Fitting a nanobody to a charged helical surface

Polar and charged side chains are comfortable in water, so a binder that covers them must replace the hydrogen bonds it takes away. That is the problem posed by this site on a bacterial heavy-metal-associated domain-containing protein, where lysines, acids and amides share the helices with greasy leucine, valine and proline.

The target sequence: MNDTALKNKVIQTLLDIIPHLEIAHHIPGRIRLRISFSGIESLQGVDLGNHVNQIPGILSVRVNALALSAVVEYDPERLDPGLWEALAGLKDRPEQTKEVVDRLLALWG

The starting nanobody: QVQLQESGGGLVQAGGSLRLSCAVSGITFSDYLMYWYRQAPGKQRELVAIILTSGSTNYADSAKGRFTISRDNTKNTVYLQMDNLKPEDTAVYYCNAYQLGRDYWGQGTQVTVSS

Structure prediction before any mutation:
């Protein structure tokens, strides 16, 4: 998979999974995510940790499948903590999608 | 050459329905996010609907429950089914394709909803 195709796959996967995730707890550098019951089937077969790990600034992704949760540790100087909040808000503000995608794409640049 | 060509607009009475189509050429259509936007006279262009490469959709509040976006990757076409149309839906409707900063727009198709 070339670099452009990888970036597109990561971004598309994020956009597809975000409506099924909730921020349970967030401080700069560490975020806990919870998968809603409505999203369980939609996330079947998606390697959440693999796709999230491709994002520049991610340090680790730890998934607890039994608790339907994940903890992501990241470098807040590389990956703006506000970007996570912007992603989480897209389900309610879909008009911001291009702006958020542009912010994600800028991480590789 | 990238081309996005909208069709299906026209004049319809309030409460009626229209189906817009946007035929796309010159890109790998299945890799693009597809959007419908609209712009009424004297107003800013606003989002109507988004469809992801996976087929997942989202809508602006004004469109929820009345409009349905869909895509057919075998025909390189995105659609907007508009039901229960209201005079405030009167606008030029634009098809838009987006991938990784590549942003292509159609010329628009007029939708006019009379009372």
């Amino acid at each position: 998979m070339n670099d452009t195709a990888l970036k597109n796959k990561v971004i598309q996967t994020l956009l597809d999974i975000i409506p099924h995730l909730e921020i349970a707890h967030h401080i700069p550098g560490r975020i806990r995510l919870r998968i809603s019951f409505s999203g369980i089937e939609s996330l079947q077969g998606v390697d959440l940790g693999n796709h999230v790990n491709q994002i520049p600034g991610i340090l680790s992704v730890r998934v607890n499948a039994l608790a339907l949760s994940a903890v992501v540790e990241y470098d807040p100087e590389r990956l703006d903590p506000g970007l996570w909040e912007a992603l989480a808000g897209l389900k309610d503000r879909p008009e911001q999608t291009k702006e958020v995608v542009d912010r994600l794409l800028a991480l590789w640049g | 050459q990238v081309q996005l060509q909208e069709s299906g607009g026209g004049l319809v009475q309030a409460g009626g329905s229209l189906r817009l189509s946007c035929a796309v050429s010159g890109i790998t259509f299945s890799d693009y996010l597809m959007y419908w936007y609209r712009q009424a006279p004297g107003k800013q262009r606003e989002l109507v609907a988004i469809i992801l490469t996976s087929g997942s959709t989202n809508y602006a509040d004004s469109a929820k429950g009345r409009f349905t976006i869909s895509r057919d990757n075998t025909k390189n076409t995105v659609y907007l089914q508009m039901d229960n149309l209201k005079p405030e839906d009167t606008a030029v409707y634009y098809c838009n394709a987006y991938q990784l900063g590549r942003d292509y727009w159609g010329q628009g198709t007029q939708v006019t909803v009379s009372s």

Every structure and outcome here is a computer prediction, not a measurement. Positions run sequentially along each chain, without an antibody numbering scheme. All substitutions are in the nanobody, and each trial is compared with the template, the best design so far.

What comes of D to Q at position 31 together with Y to S at position 35? The modelled interface improves, and this becomes the template. In the nanobody's first binding loop, CDR1, D31 only grazes the target's N8, whereas Q31 makes a backbone hydrogen bond to it. The small S35 gives up tyrosine's contact with the target's K98, and the nanobody's L33 and L52 lose some contact too. The new bond may help, but neither substitution can be credited alone.

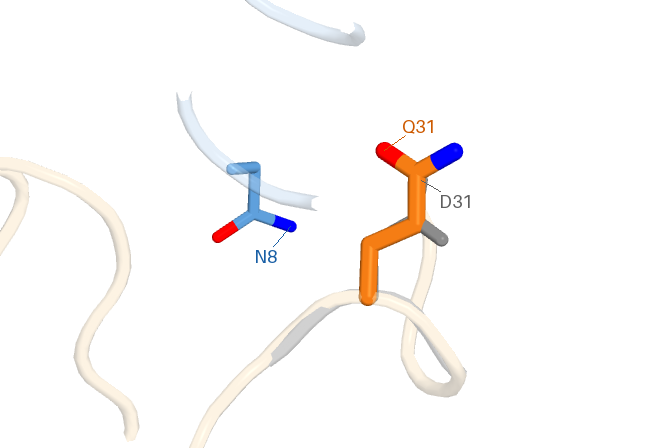
D to Q at position 31 beside the target's N8, with the old side chain gray, the new one orange and target residues blue. Throughout, dashed lines are the polar contacts of just the one model drawn; the text follows the consensus of the predictions, so the two can differ.

How about Y to V at position 98 with R to D at position 102, both in CDR3? The design is far less likely to bind, by the model. The nanobody's Y98 lies against the target's K98 and V101 and hydrogen bonds to its D102, while R102 merely brushes the target's T4. The variant cannot be placed reliably, so its contacts are unknown.

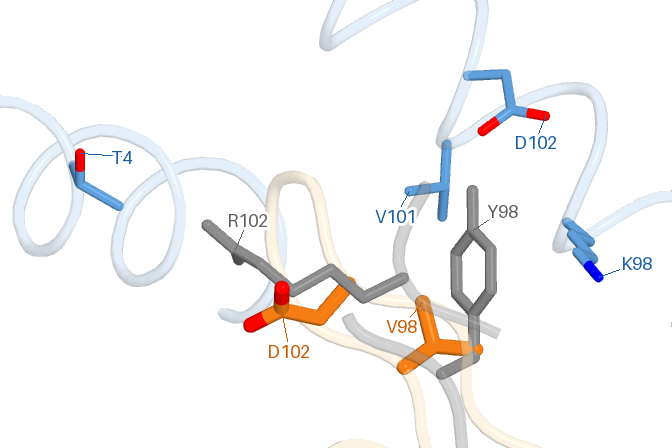
Y to V at position 98 and R to D at position 102, with the target's T4, K98, V101 and D102.

Can Y to Q at position 98 do the same job as the ring? It is predicted to diminish binding sharply. Glutamine still meets the target's K98 but loses both V101 and the hydrogen bond to D102. A flexible amide apparently cannot replace a flat ring that holds a hydroxyl at its tip.

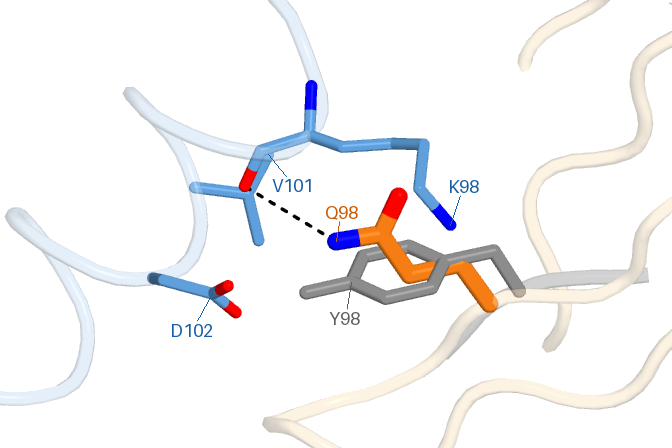
Y to Q at position 98, with the target's K98, V101 and D102.

What does Y to V at position 98 do alone? It makes a much poorer predicted binder, again without a trustworthy pose. Valine is short and has no hydroxyl to offer the target's D102. This substitution is enough for a large loss, with no change at position 102.

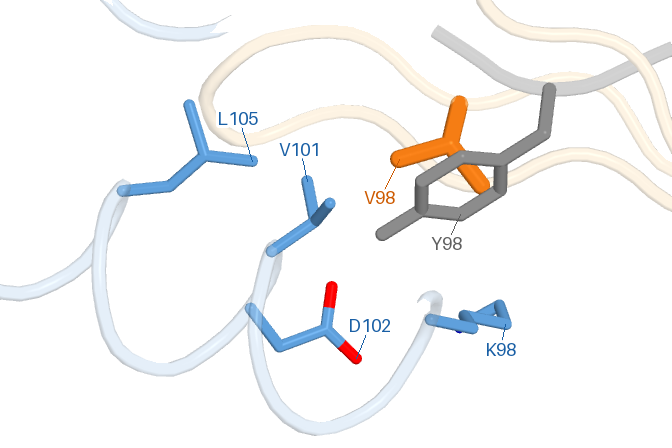
Y to V at position 98, with the target's K98, V101, D102 and L105.

What follows from N to L at position 58 plus Y to L at position 98? The modelled interface deteriorates badly. In CDR2, N58 hydrogen bonds to the backbone of the target's L90 and K91. Leucine cannot, and instead rests against the target's P19, K91 and P94. The leucine at 98 keeps the target's K98 but loses V101 and D102, and the nanobody's N96 loses its bond to that lysine. Either substitution could be costly.

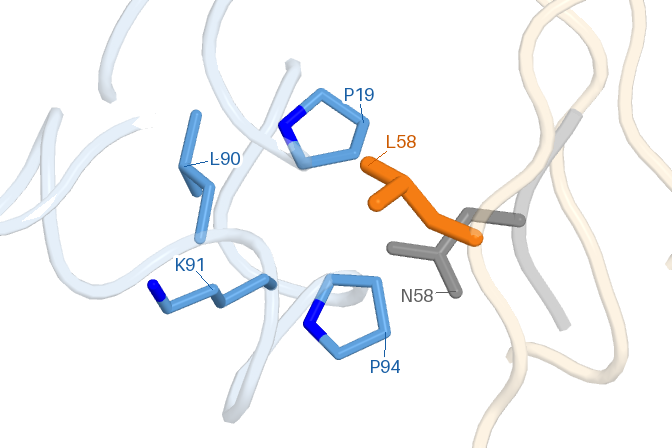
N to L at position 58, with the target's P19, L90, K91 and P94.

How does Q to D at position 31 fare alongside Y to W at position 98? The pair is predicted to destabilize the complex greatly. Restoring aspartate removes the backbone bond to the target's N8. Tryptophan covers the target's K98 and V101 as tyrosine does, but makes no hydrogen bond to D102. Aromatic bulk may be insufficient, though the reversion clouds the comparison.

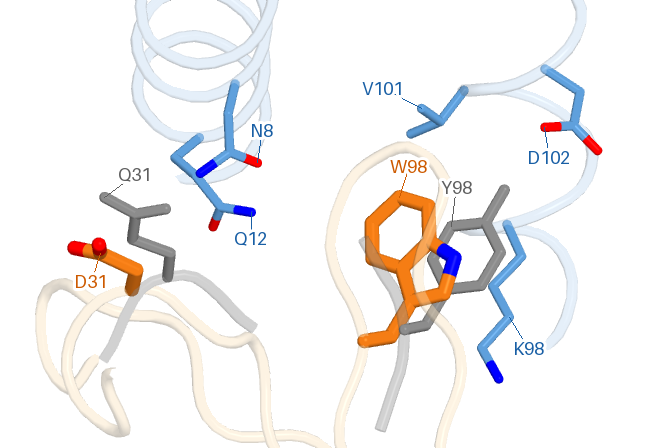
Y to W at position 98 and Q to D at position 31, with the target's N8, Q12, K98, V101 and D102.

What happens with N to R at position 96? Binding is predicted to fall steeply. This CDR3 asparagine accepts a hydrogen bond from the target's K98. No dependable pose emerges for arginine, but a long positive side chain beside that lysine would plausibly crowd and repel it.

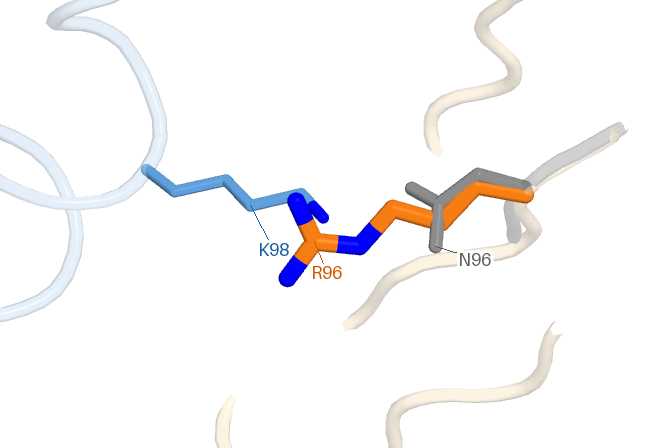
N to R at position 96 near the target's K98, with the variant laid onto the earlier design's pose.

And Y to W at position 98 with G to L at position 101? This is a far poorer predicted binder. Tryptophan again keeps the target's K98 and V101 without bonding to D102. The nanobody's G101 just skims that aspartate, and leucine finds no lasting partner. Losing glycine might also strain the loop, but the missing bond is common to both tryptophan variants.

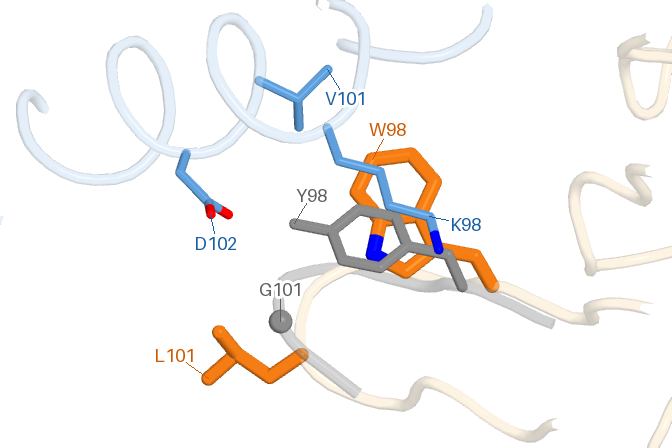
Y to W at position 98 and G to L at position 101, with the target's K98, V101 and D102.

Where do S to W at position 54 and Y to F at position 59 lead? By the model, binding becomes much less likely. In CDR2, S54 hydrogen bonds to the target's D16. Tryptophan drops that bond, spreads over the target's N8, I11, Q12 and L15, and makes a backbone bond to Q12, while the nanobody's Q31 and Q99 lose their hold on N8. Position 59 hardly reaches the target's P94 either way, so the bulky tryptophan is the likelier cause.

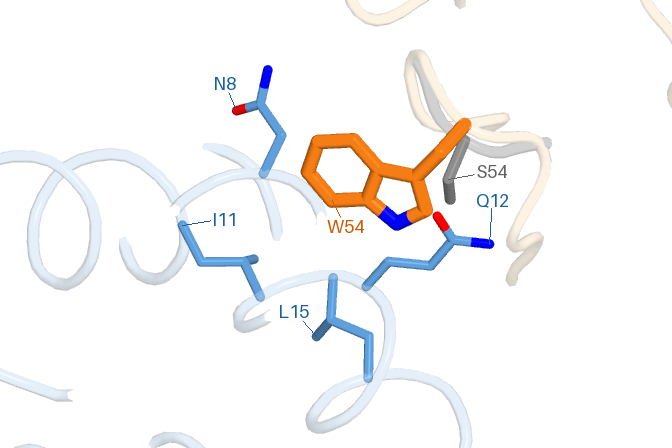
S to W at position 54 with the target's N8, I11, Q12 and L15, the old binder laid onto the new pose.

What is the effect of Y to V at position 98 with L to V at position 100? The complex is predicted to be strongly destabilized, with no reliable pose. In the template, L100 of CDR3 nestles against the target's T4, N8 and L105. A shorter side chain might reach them less well, but valine at 98 already causes a large loss alone.

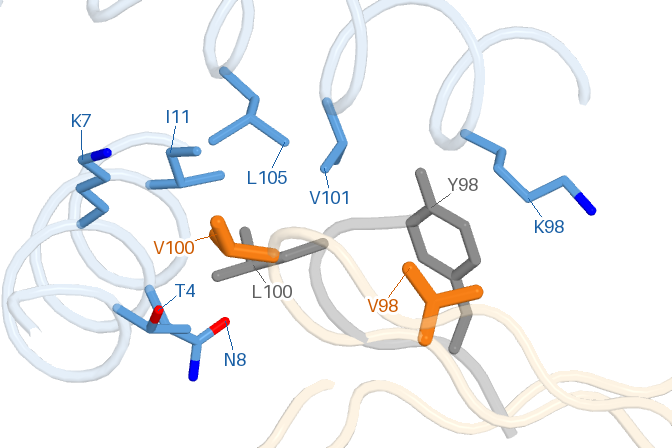
L to V at position 100 and Y to V at position 98, with target residues including T4, N8, K98, V101 and L105.

Suppose L to V at position 100 comes with Y to K at position 98? The modelled interface deteriorates severely, and the pose is again uncertain. Lysine could in principle pair with the target's D102, but it lacks the ring and brings positive charge near the target's own K98. The effect of shortening L100 remains unresolved.

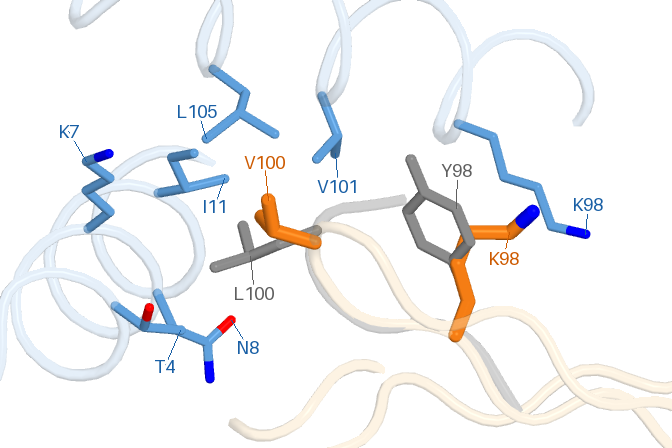
L to V at position 100 and Y to K at position 98, laid onto the earlier design's pose, with target residues including N8, K98, V101 and L105.

What does Q to N at position 99 change? It is predicted to diminish binding. Glutamine in this CDR3 position leans on the target's N8, and asparagine, one carbon shorter, scarcely reaches it. The nanobody's Q31 also loses its bond to N8, and L100 leaves the target's T4. Length seems to matter here.

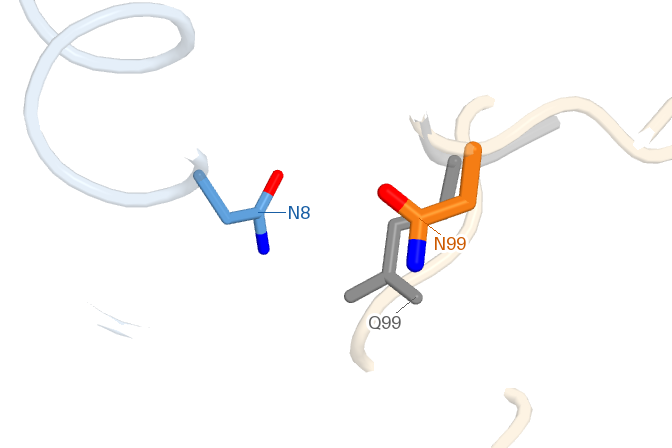
Q to N at position 99, with the target's N8.

How does R to I at position 102 compare? Predicted binding is essentially unchanged, and the template stays. Arginine only brushes the target's T4, and isoleucine has no consistent contact. The nanobody's framework Y37 gains a hydrogen bond to the target's K98 without a net benefit. Position 102 appears peripheral.

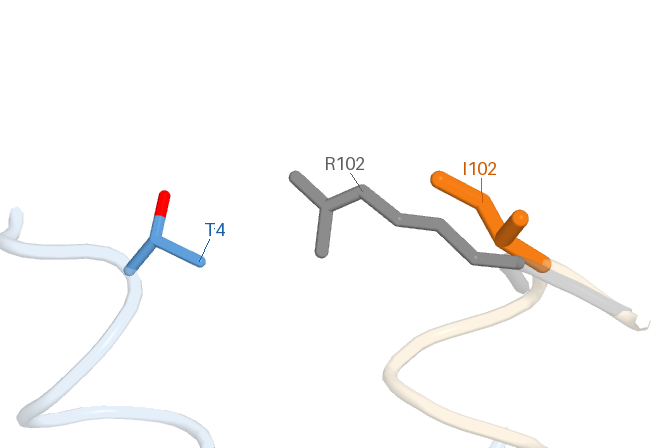
R to I at position 102, with the target's T4.

What about Q to M at position 99? It is predicted to boost binding, and it joins the template. Methionine lies against the target's N8 just as glutamine does, so the contacts do not really explain the gain. The nanobody's L52 regains the target's D16, but it does so in poorer variants too. Perhaps methionine keeps the needed reach without a polar amide to strip of water.

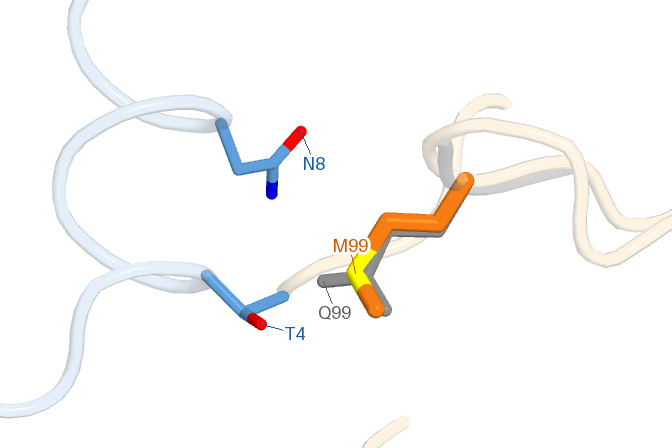
Q to M at position 99, with the target's T4 and N8.

What results from Y to K at position 98 with M to G at position 99? The design is a much poorer predicted binder and has no credible pose. It gives up both the ring that meets the target's K98, V101 and D102 and the side chain that reaches N8. Glycine may loosen the loop as well, though the effects cannot be separated.

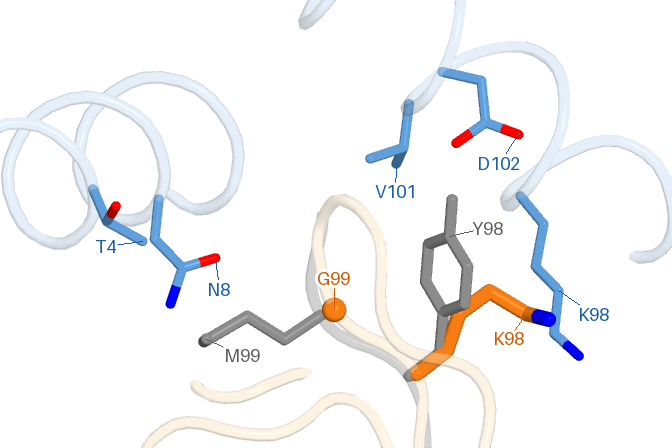
Y to K at position 98 and M to G at position 99, laid onto the earlier design's pose, with the target's T4, N8, K98, V101 and D102.

How do N to Y at position 58 and Y to Q at position 98 work together? They are predicted to destabilize the complex substantially. The new Y58 trades asparagine's backbone bonds for one to the backbone of the target's L15, and touches P19, L90, K91 and P94. Glutamine at 98 again misses the target's V101 and D102. It is very costly alone, so the merit of Y58 stays open.

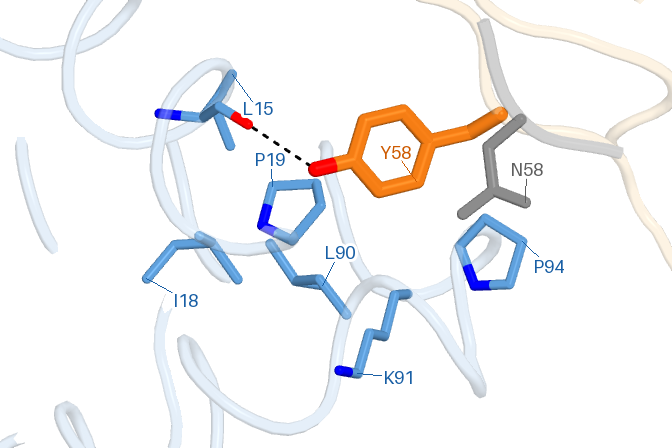
N to Y at position 58, with the target's L15, I18, P19, L90, K91 and P94.

What do L to M at position 33 and S to I at position 35 bring? The design is more likely to bind, by the model, and becomes the template. L33 only skims the target's Q12, L15 and T97, while methionine settles against T97. Isoleucine reaches the target's K98, which serine does not. The nanobody's Y37 also bonds to that lysine, and T53 adds a backbone bond to the target's Q12. A snugger nonpolar fit is a plausible reason, with the credit shared by the pair.

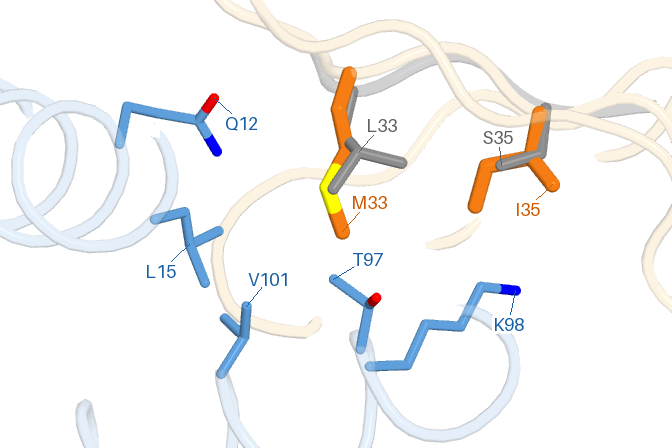
L to M at position 33 and S to I at position 35, with the target's Q12, L15, T97, K98 and V101.

What happens on changing L to F at position 100? The modelled interface deteriorates. Phenylalanine keeps leucine's contacts with the target's N8 and L105 and adds T4 and K7, but the nanobody's T53 loses its backbone bond to Q12. The larger ring may nudge the binder out of its fit.

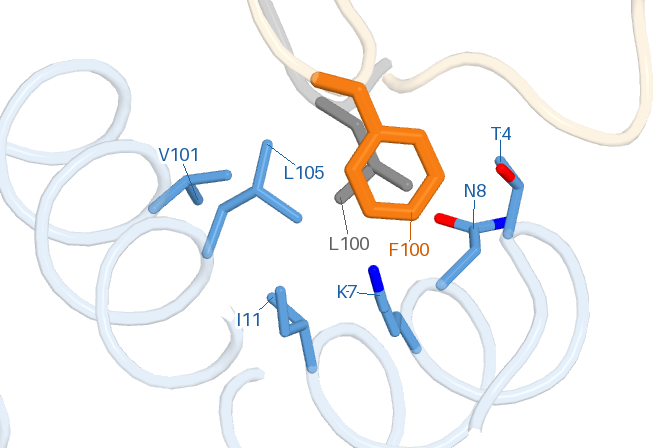
L to F at position 100, with the target's T4, K7, N8, I11, V101 and L105.

And T to Q at position 53 with L to S at position 100? The result is a poorer predicted binder. Glutamine still touches the target's Q12 but loses threonine's hydrogen bonds to it. Serine stays against the target's L105 and hydrogen bonds to N8, while the nanobody's Q31 and S56 lose their bonds to N8 and D16, respectively. The new bond apparently does not offset the losses, which cannot be assigned to one substitution.

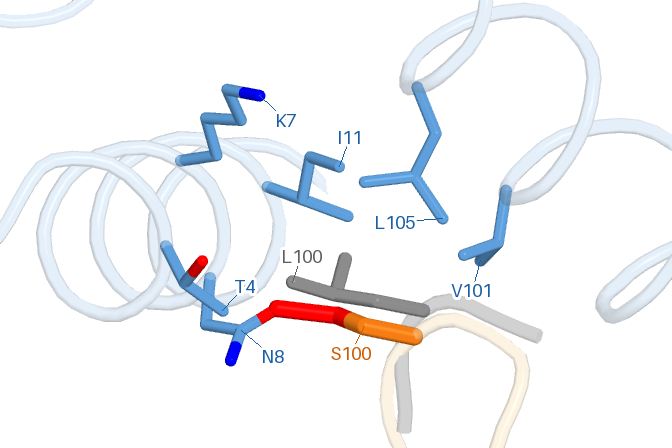
L to S at position 100, with the target's T4, K7, N8, I11, V101 and L105.

The best design overall carries Q31, M33, I35 and M99. It is a far better predicted binder than the start, with a confidently modelled interface.

Its sequence: QVQLQESGGGLVQAGGSLRLSCAVSGITFSQYMMIWYRQAPGKQRELVAIILTSGSTNYADSAKGRFTISRDNTKNTVYLQMDNLKPEDTAVYYCNAYMLGRDYWGQGTQVTVSS

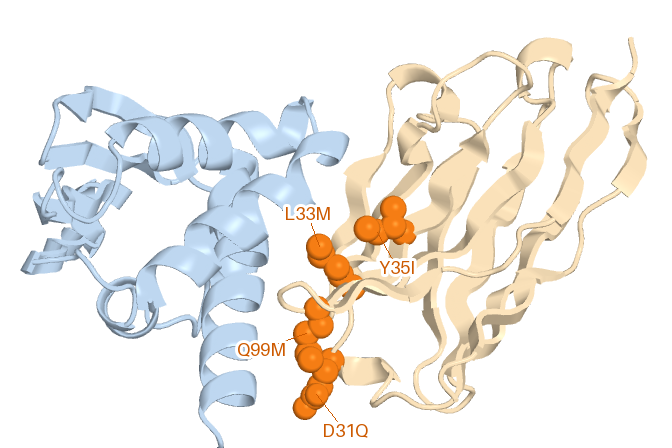
The final complex, with the target pale blue, the binder pale orange and side chains that differ from the start as orange spheres.

The predictions favor, above all, tyrosine at nanobody position 98, with its ring against the target's K98 and V101 and its hydroxyl on D102. Every variant that replaces it fares far worse. The target's K98 is best served by nonpolar contact along its chain, as from the nanobody's I35, and polar partners for its tip, from Y37, N96 and the salt-bridging D103. Arginine at 96 is one to avoid.

In CDR2, the predictions favor keeping small hydrogen-bonding side chains: T53 for the target's Q12, S54 and S56 for its D16, and N58 for the backbone of its L90 and K91, although these are changed only in pairs or not at all. Around the target's N8, they favor glutamine at 31, a long side chain such as methionine at 99, and leucine over phenylalanine at 100. Methionine at 33 suits the target's T97, and position 102 looks tolerant. Extra bulk that widens contact at the expense of existing hydrogen bonds is best avoided.